A protein surface that mixes oily side chains with charged ones poses a double problem: a partner must cover the nonpolar atoms without stranding a charge away from water. The target here, a bacterial protein of the nuclear transport factor 2 family, offered such a site, largely on its β-strands, and the binder was a nanobody. All structures and binding effects described here were computed, and none was measured in the laboratory.

Target sequence: MADDWVIVSWTGVSDKKQFLSFIESGDLTHSAMDMIAGTERVRIYGDTAILTGRVTNTAHYKGEEFPADEWTSDIFLKINGEWKCVLSHITPADKTKAN

Starting nanobody: QVQLQESGGGLVQAGGSLRLSCAVSGSLSSFANMDWYRQAPGKQRELVASLLLFYYAIYADSVKGRFTITRDNAKNTVYLQMNSLKPEDTAVYYCHALADVDDDDDEPYDYWGQGTQVTVSS

Folding the sequences together gives this model.
Amino acid sequence: MADDWVIVSWTGVSDKKQFLSFIESGDLTHSAMDMIAGTERVRIYGDTAILTGRVTNTAHYKGEEFPADEWTSDIFLKINGEWKCVLSHITPADKTKAN
Amino acid sequence: QVQLQESGGGLVQAGGSLRLSCAVSGSLSSFANMDWYRQAPGKQRELVASLLLFYYAIYADSVKGRFTITRDNAKNTVYLQMNSLKPEDTAVYYCHALADVDDDDDEPYDYWGQGTQVTVSS
Repeated sequence: MADDWVIVSWTGVSDKKQFLSFIESGDLTHSAMDMIAGTERVRIYGDTAILTGRVTNTAHYKGEEFPADEWTSDIFLKINGEWKCVLSHITPADKTKAN
Repeated sequence: QVQLQESGGGLVQAGGSLRLSCAVSGSLSSFANMDWYRQAPGKQRELVASLLLFYYAIYADSVKGRFTITRDNAKNTVYLQMNSLKPEDTAVYYCHALADVDDDDDEPYDYWGQGTQVTVSS
């Protein structure tokens, strides 16, 4: 993710420093982030890409697991020949509409 | 033109491991994603793993937790590490690349390798 990356959720906007400092405190870890196959959608507009999909992960906090299931919208810019994520927006998935 | 060359296939016992490689004749930065597909005899080709925008990994349910897709930009190579192999993993494995849609080139942006056979004996 880019240096100016931010993540937007119902709790507000968190920047890269806030997100990384939360991890560096040692109180929270994440499993690898996987996108659910078949939910991915990519649109490329020059050096900009918009990706949407459903992402699951398991956060670990003080040895406990906290699963997450969220729809994401990510915006990527092609910077120096590489795609870098600059914005993520997440919303909790409605498990009653999972079909 | 861009060429994709798979290697690393072969015969392995159930429970064993293989690592497939897909070498690209250009830069990985020329692609939106790189993927592994497989096709068993008499079956449709299916997605196994994807590096979407080289950011997210996507796995078929049947391989999740056993297979890992990775990249090495310096070698312009994508890998598929296959662990805990099962007889049902027997297939020809294909490397696939999708180029950027808005490149200045009007050519088709969908590239396939020749395939490498993986055979898992029980």

Residues are numbered sequentially along each chain, not by an antibody convention. The starting design made most of its contacts through CDR2, with CDR1 and CDR3 reaching target K78. Every mutation was in the binder, and each mutant was built from and compared with the reference, the best design up to that point.

## Mutant 1: positions 29, 53 and 100

S29→F + L53→Q + D100→V came out behind in the prediction. In CDR2, L53 had rested against target V42, A49, L51, F76 and W83, a nonpolar patch ill suited to an amide. The pose shifted, and glutamine retained only F76. F29 moved to target M33, giving up a backbone hydrogen bond to K78, while V100 could not replace the aspartate's salt bridge to that lysine.

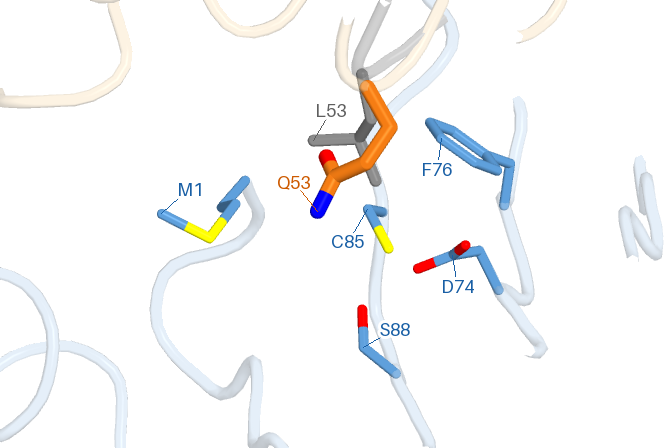
L53→Q near target F76 and C85, with the old binder laid onto the new pose; the old side chain is gray, the new one orange and the target blue. The close-ups each come from a single predicted structure, whose polar contacts are dashed; the description keeps to bonds found in a majority of the models.

## Mutant 2: positions 56 and 100

Y56→V + D100→N was expected to reduce affinity sharply, and no reliable complex emerged. Y56 had covered target M35, L51 and V55 while hydrogen-bonding to D74. Valine lacks both that reach and the hydroxyl, and asparagine lacks the charge that paired with target K78. Either loss could have mattered.

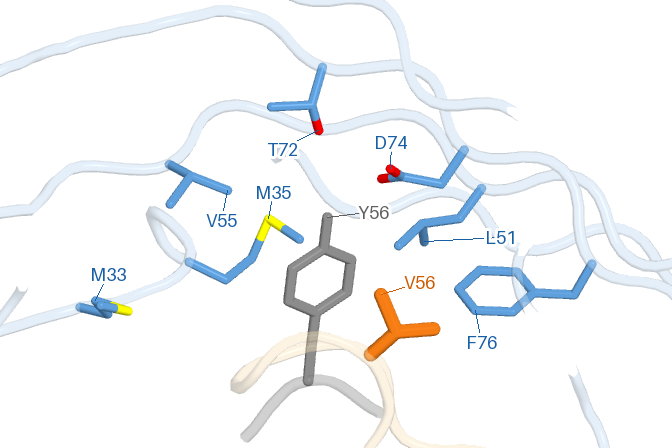
Y56→V with target M35, L51, V55 and D74.

## Mutant 3: positions 55 and 58

With Y55→H + I58→A, predicted binding was essentially unchanged. Histidine kept target F76 but lost C85, and alanine kept M35 and A37 but lost E40. Binder L52 picked up target M35, perhaps compensating. The starting design remained the reference.

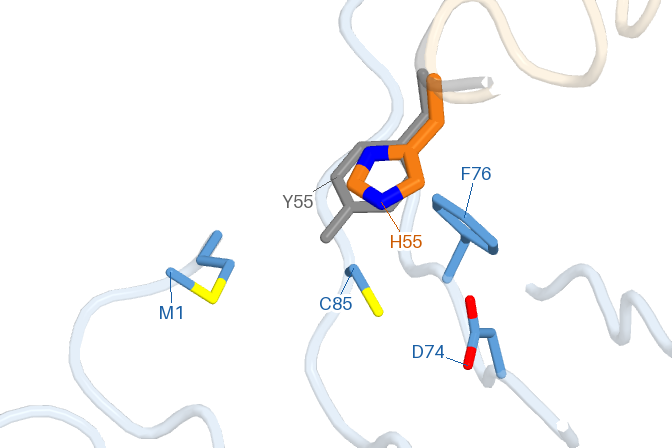
Y55→H beside target F76 and C85.

## Mutant 4: positions 31, 55 and 59

F31→I + Y55→H + Y59→R was predicted to improve binding and became the reference. Y59 had only grazed target D34, whereas arginine formed a salt bridge with it. H55 preserved the packing on target F76 and C85, and position 31 stayed peripheral. Elsewhere, binder S30, Y56 and K75 gained target K78, M33 and E82, respectively. The new charge pair was a plausible contributor, though it was not tested alone.

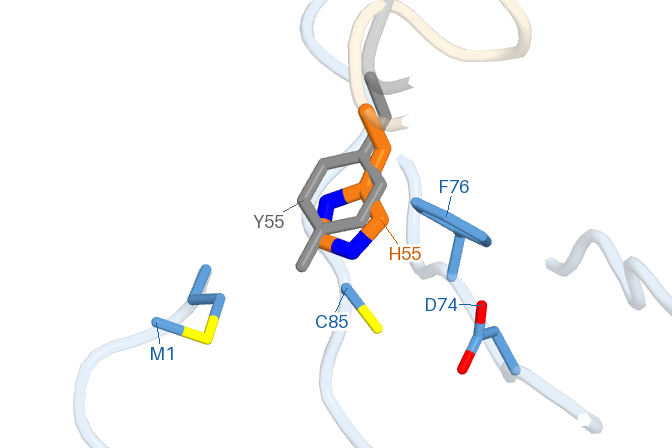
Y55→H with target D74, F76 and C85.

## Mutant 5: positions 53, 59 and 98

L53→V + R59→K + L98→A fell far behind in the prediction, without a dependable pose. The shorter valine may have underfilled the patch around target F76 and W83. Lysine kept the charge at 59 but not arginine's geometry for pairing with target D34. L98 had only brushed target I44.

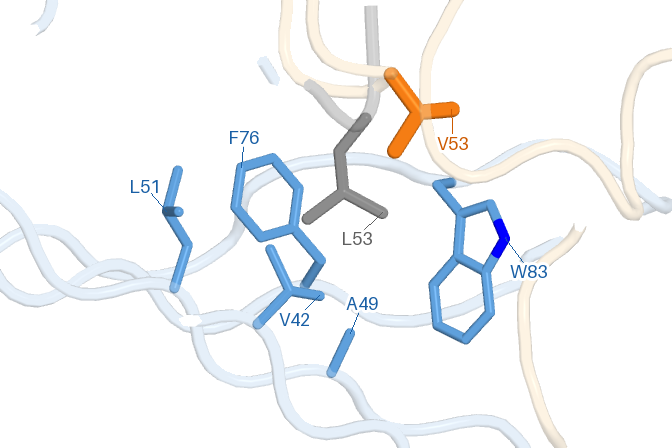
L53→V amid target V42, A49, L51, F76 and W83.

## Mutant 6: positions 53, 58 and 59

For L53→R + I58→S + R59→Y, predicted binding was greatly reduced, and the binder's placement was uncertain. Arginine brought a charge to the position that had faced the nonpolar patch, probably at a high cost in lost hydration. Serine offered little to target M35 and A37, and restoring tyrosine removed the charge opposite D34.

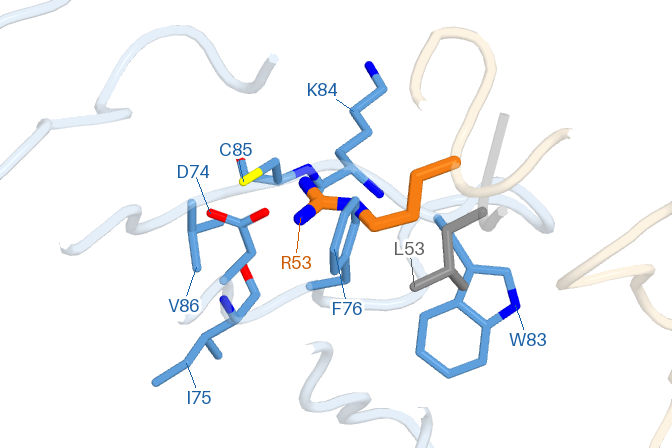
L53→R laid onto the earlier pose, near target D74, F76 and W83.

## Mutant 7: positions 57 and 108

A57→G + P108→L was predicted to impair binding. Glycine kept the backbone hydrogen bond to target M35, and leucine touched I44 as proline had. Binder I31 gained a backbone hydrogen bond to target W83, but binder D100 lost its salt bridge to K78. The contacts gave no clear explanation, although both mutations could have made their loops more flexible.

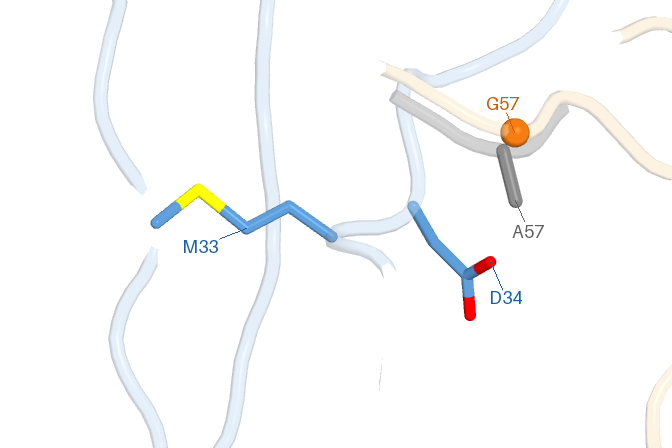
A57→G beside target M33 and D34.

## Mutant 8: positions 30, 52 and 57

S30→A + L52→N + A57→M was expected to reduce affinity substantially and gave no trustworthy pose. Alanine removed the hydroxyl at a position that had hydrogen-bonded to target K78. Asparagine made a contact with target L51 polar, and methionine may have crowded the backbone pairing with M35.

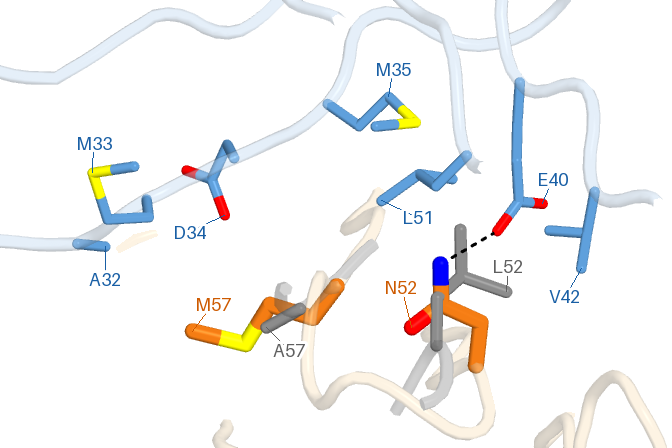
L52→N and A57→M with target M33, M35, E40 and L51.

## Mutant 9: positions 30, 32 and 55

S30→T + A32→I + H55→R came out ahead in the prediction and was carried forward. R55 still lay along target F76 and C85, but added a salt bridge to D74 and a backbone hydrogen bond to M33. Arginine seemed suited to this spot, having a hydrocarbon stem for packing and a charged tip. I32 packed against target I44, which alanine had scarcely reached, and binder L53 regained V42.

There were losses too: T30 and D100 gave up their polar links to target K78, and P108 left I44. Those contacts were evidently dispensable in this combination.

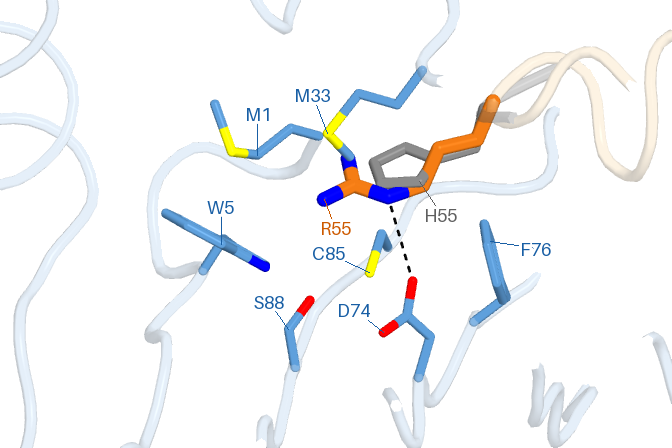
H55→R with target M33, D74, F76 and C85.

## Mutant 10: positions 53 and 58

L53→V + I58→D was predicted to impair binding severely, leaving the binding mode unresolved. Valine again shortened the residue facing the nonpolar patch. Aspartate put a negative charge where isoleucine had touched target M35, A37 and E40, so repulsion from the glutamate may have added to the damage.

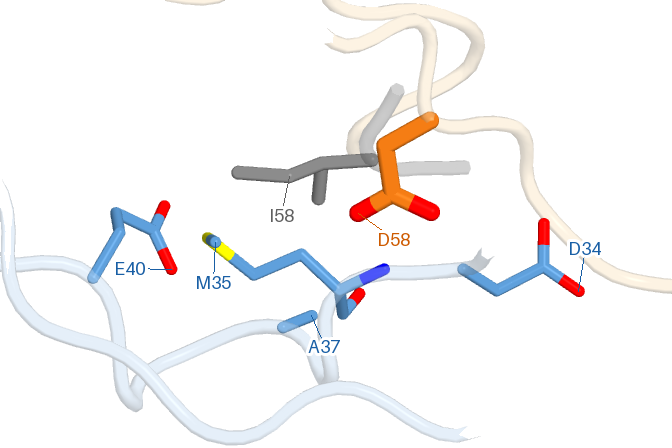
I58→D near target D34, M35, A37 and E40.

## Mutant 11: positions 51, 52 and 55

Under L51→P + L52→I + R55→K, predicted binding was much reduced, with no convincing complex. Binder L51 had hardly touched the target, but proline could have distorted the start of CDR2. Isoleucine changed the shape presented to target V42 and L51, and lysine offered D74 a different charged group. These similar-looking replacements could not be judged apart from the proline.

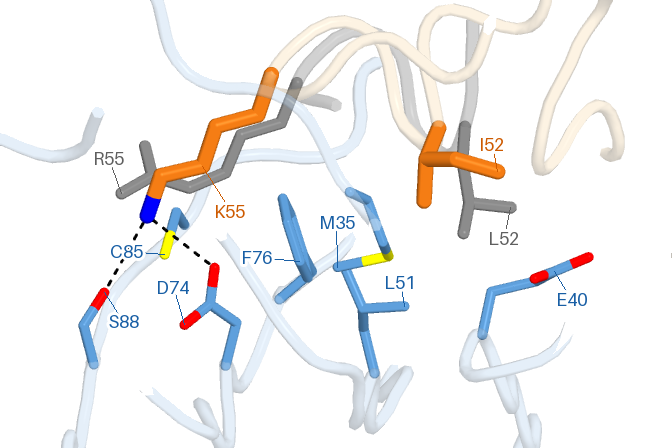
R55→K and L52→I with target E40, L51, D74 and F76.

## Mutant 12: positions 53, 56 and 100

L53→W + Y56→P + D100→W came out far behind in the prediction and could not be placed with confidence. Tryptophan may have been too large for the patch under 53. Proline removed the ring that had spanned target M33, M35, L51 and V55, along with the hydroxyl for D74. D100 had made little contact in this reference.

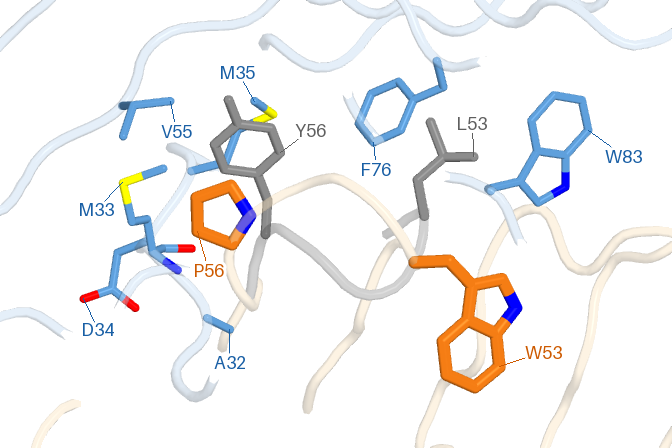
Y56→P and L53→W laid onto the earlier pose, near target M33, M35, F76 and W83.

## Mutant 13: positions 53 and 57

L53→F + A57→T was expected to enhance affinity, and it replaced the reference. Phenylalanine met the same target residues as leucine, V42, A49, L51, F76 and W83, presumably covering them more fully. T57 kept the backbone hydrogen bonds to target M33 and M35, and threonine generally favors extended backbones. In CDR1, T30 gained target G81 and E82 and I32 gained W83, while binder L52 lost E40. Either mutation could have supplied the benefit.

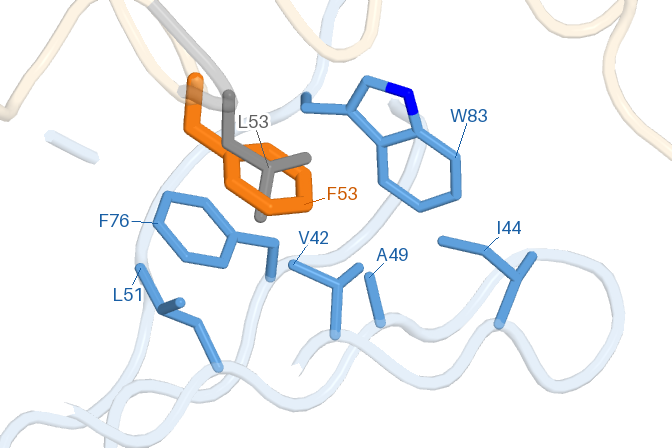
L53→F against target V42, A49, L51, F76 and W83.

## Mutant 14: positions 52, 53 and 56

With L52→V + F53→Y + Y56→L, predicted binding was strongly reduced, and no credible pose remained. A hydroxyl was added at 53, where the partners had been nonpolar, and removed at 56, where it could serve target D74. Valine also shortened the reach toward target V42 and L51.

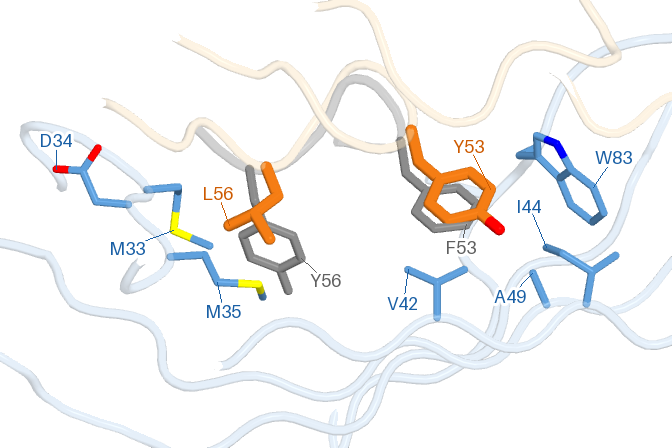
Y56→L and F53→Y laid onto the earlier pose, near target M35, V42, A49 and W83.

## Mutant 15: positions 55 and 57

R55→P + T57→Y was predicted to impair binding heavily, and the complex was poorly defined. Proline could supply neither arginine's salt bridge to target D74 nor its hydrogen bond to S88. Tyrosine, like methionine earlier, may have been too bulky beside the backbone of target M33 and M35.

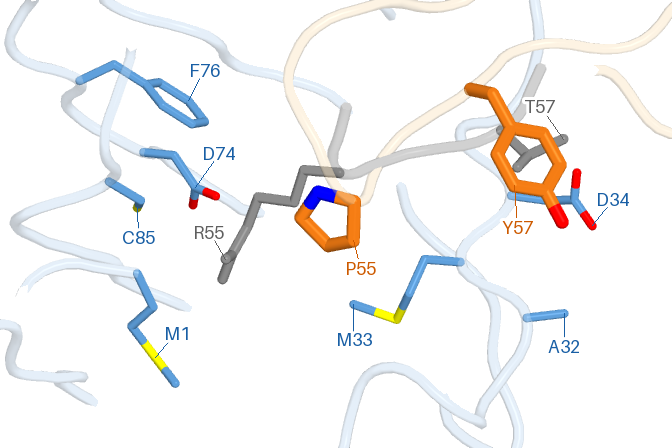
R55→P and T57→Y with target M33, D34, D74 and F76.

## Mutant 16: positions 56 and 59

Y56→W + R59→A finished far behind in the prediction. Tryptophan kept the tyrosine's contacts, including the hydrogen bond to target D74, and added T72. Alanine, however, lost the salt bridge to D34, and binder T30 withdrew from target K78, G81 and E82. New contacts from binder S29, L52 and T57 did not compensate. The lost charge pair was a likely factor, but a poorly fitting tryptophan could not be excluded.

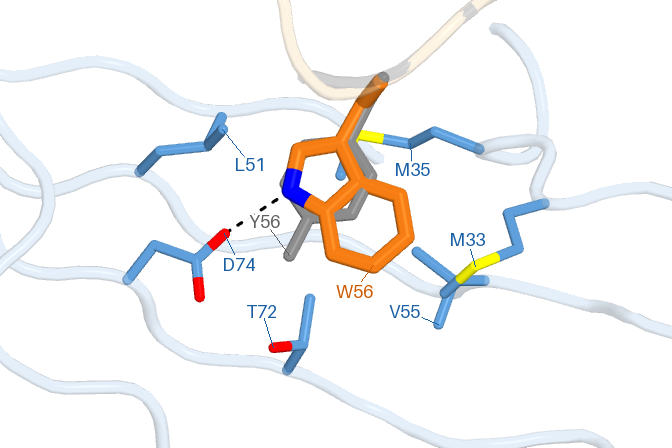
Y56→W with target M33, M35, L51, V55, T72 and D74.

## What the target asked of a binder

Mutant 13 was the best overall, with a confidently modelled interface and predicted binding far better than at the start. It carried S30→T + F31→I + A32→I + L53→F + Y55→R + A57→T + Y59→R.

Final nanobody: QVQLQESGGGLVQAGGSLRLSCAVSGSLSTIINMDWYRQAPGKQRELVASLLFFRYTIRADSVKGRFTITRDNAKNTVYLQMNSLKPEDTAVYYCHALADVDDDDDEPYDYWGQGTQVTVSS

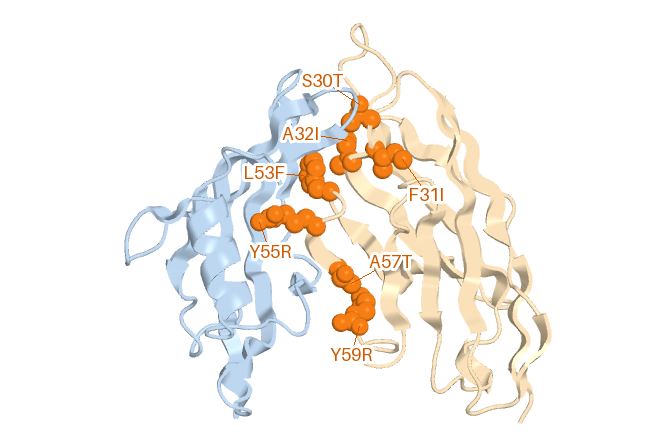
The final complex, with the target pale blue, the binder pale orange and side chains that differ from the start as orange spheres.

The predictions favored an interface carried by CDR2, with a nonpolar center and matched charges around it. Binder 53 was best served by phenylalanine, or leucine, against the patch around target F76 and W83, supported by L52 and I32. Tyrosine at 56 combined packing with a hydrogen bond to target D74, and a compact residue at 57 accompanied backbone pairing with M33 and M35. Arginines at 55 and 59 met target D74 and D34. At the edge, binder T30 lay against target K78, G81, E82 and W83, framework K75 paired with target E82, and binder D100 formed an intermittent salt bridge with K78.

Because mutations always came in groups, the warnings remained inferences. The predictions disfavored designs with a polar, shortened or oversized residue at 53, a nonaromatic one at 56, bulk at 57, an acid at 58, proline within CDR2, or the arginines replaced once in place.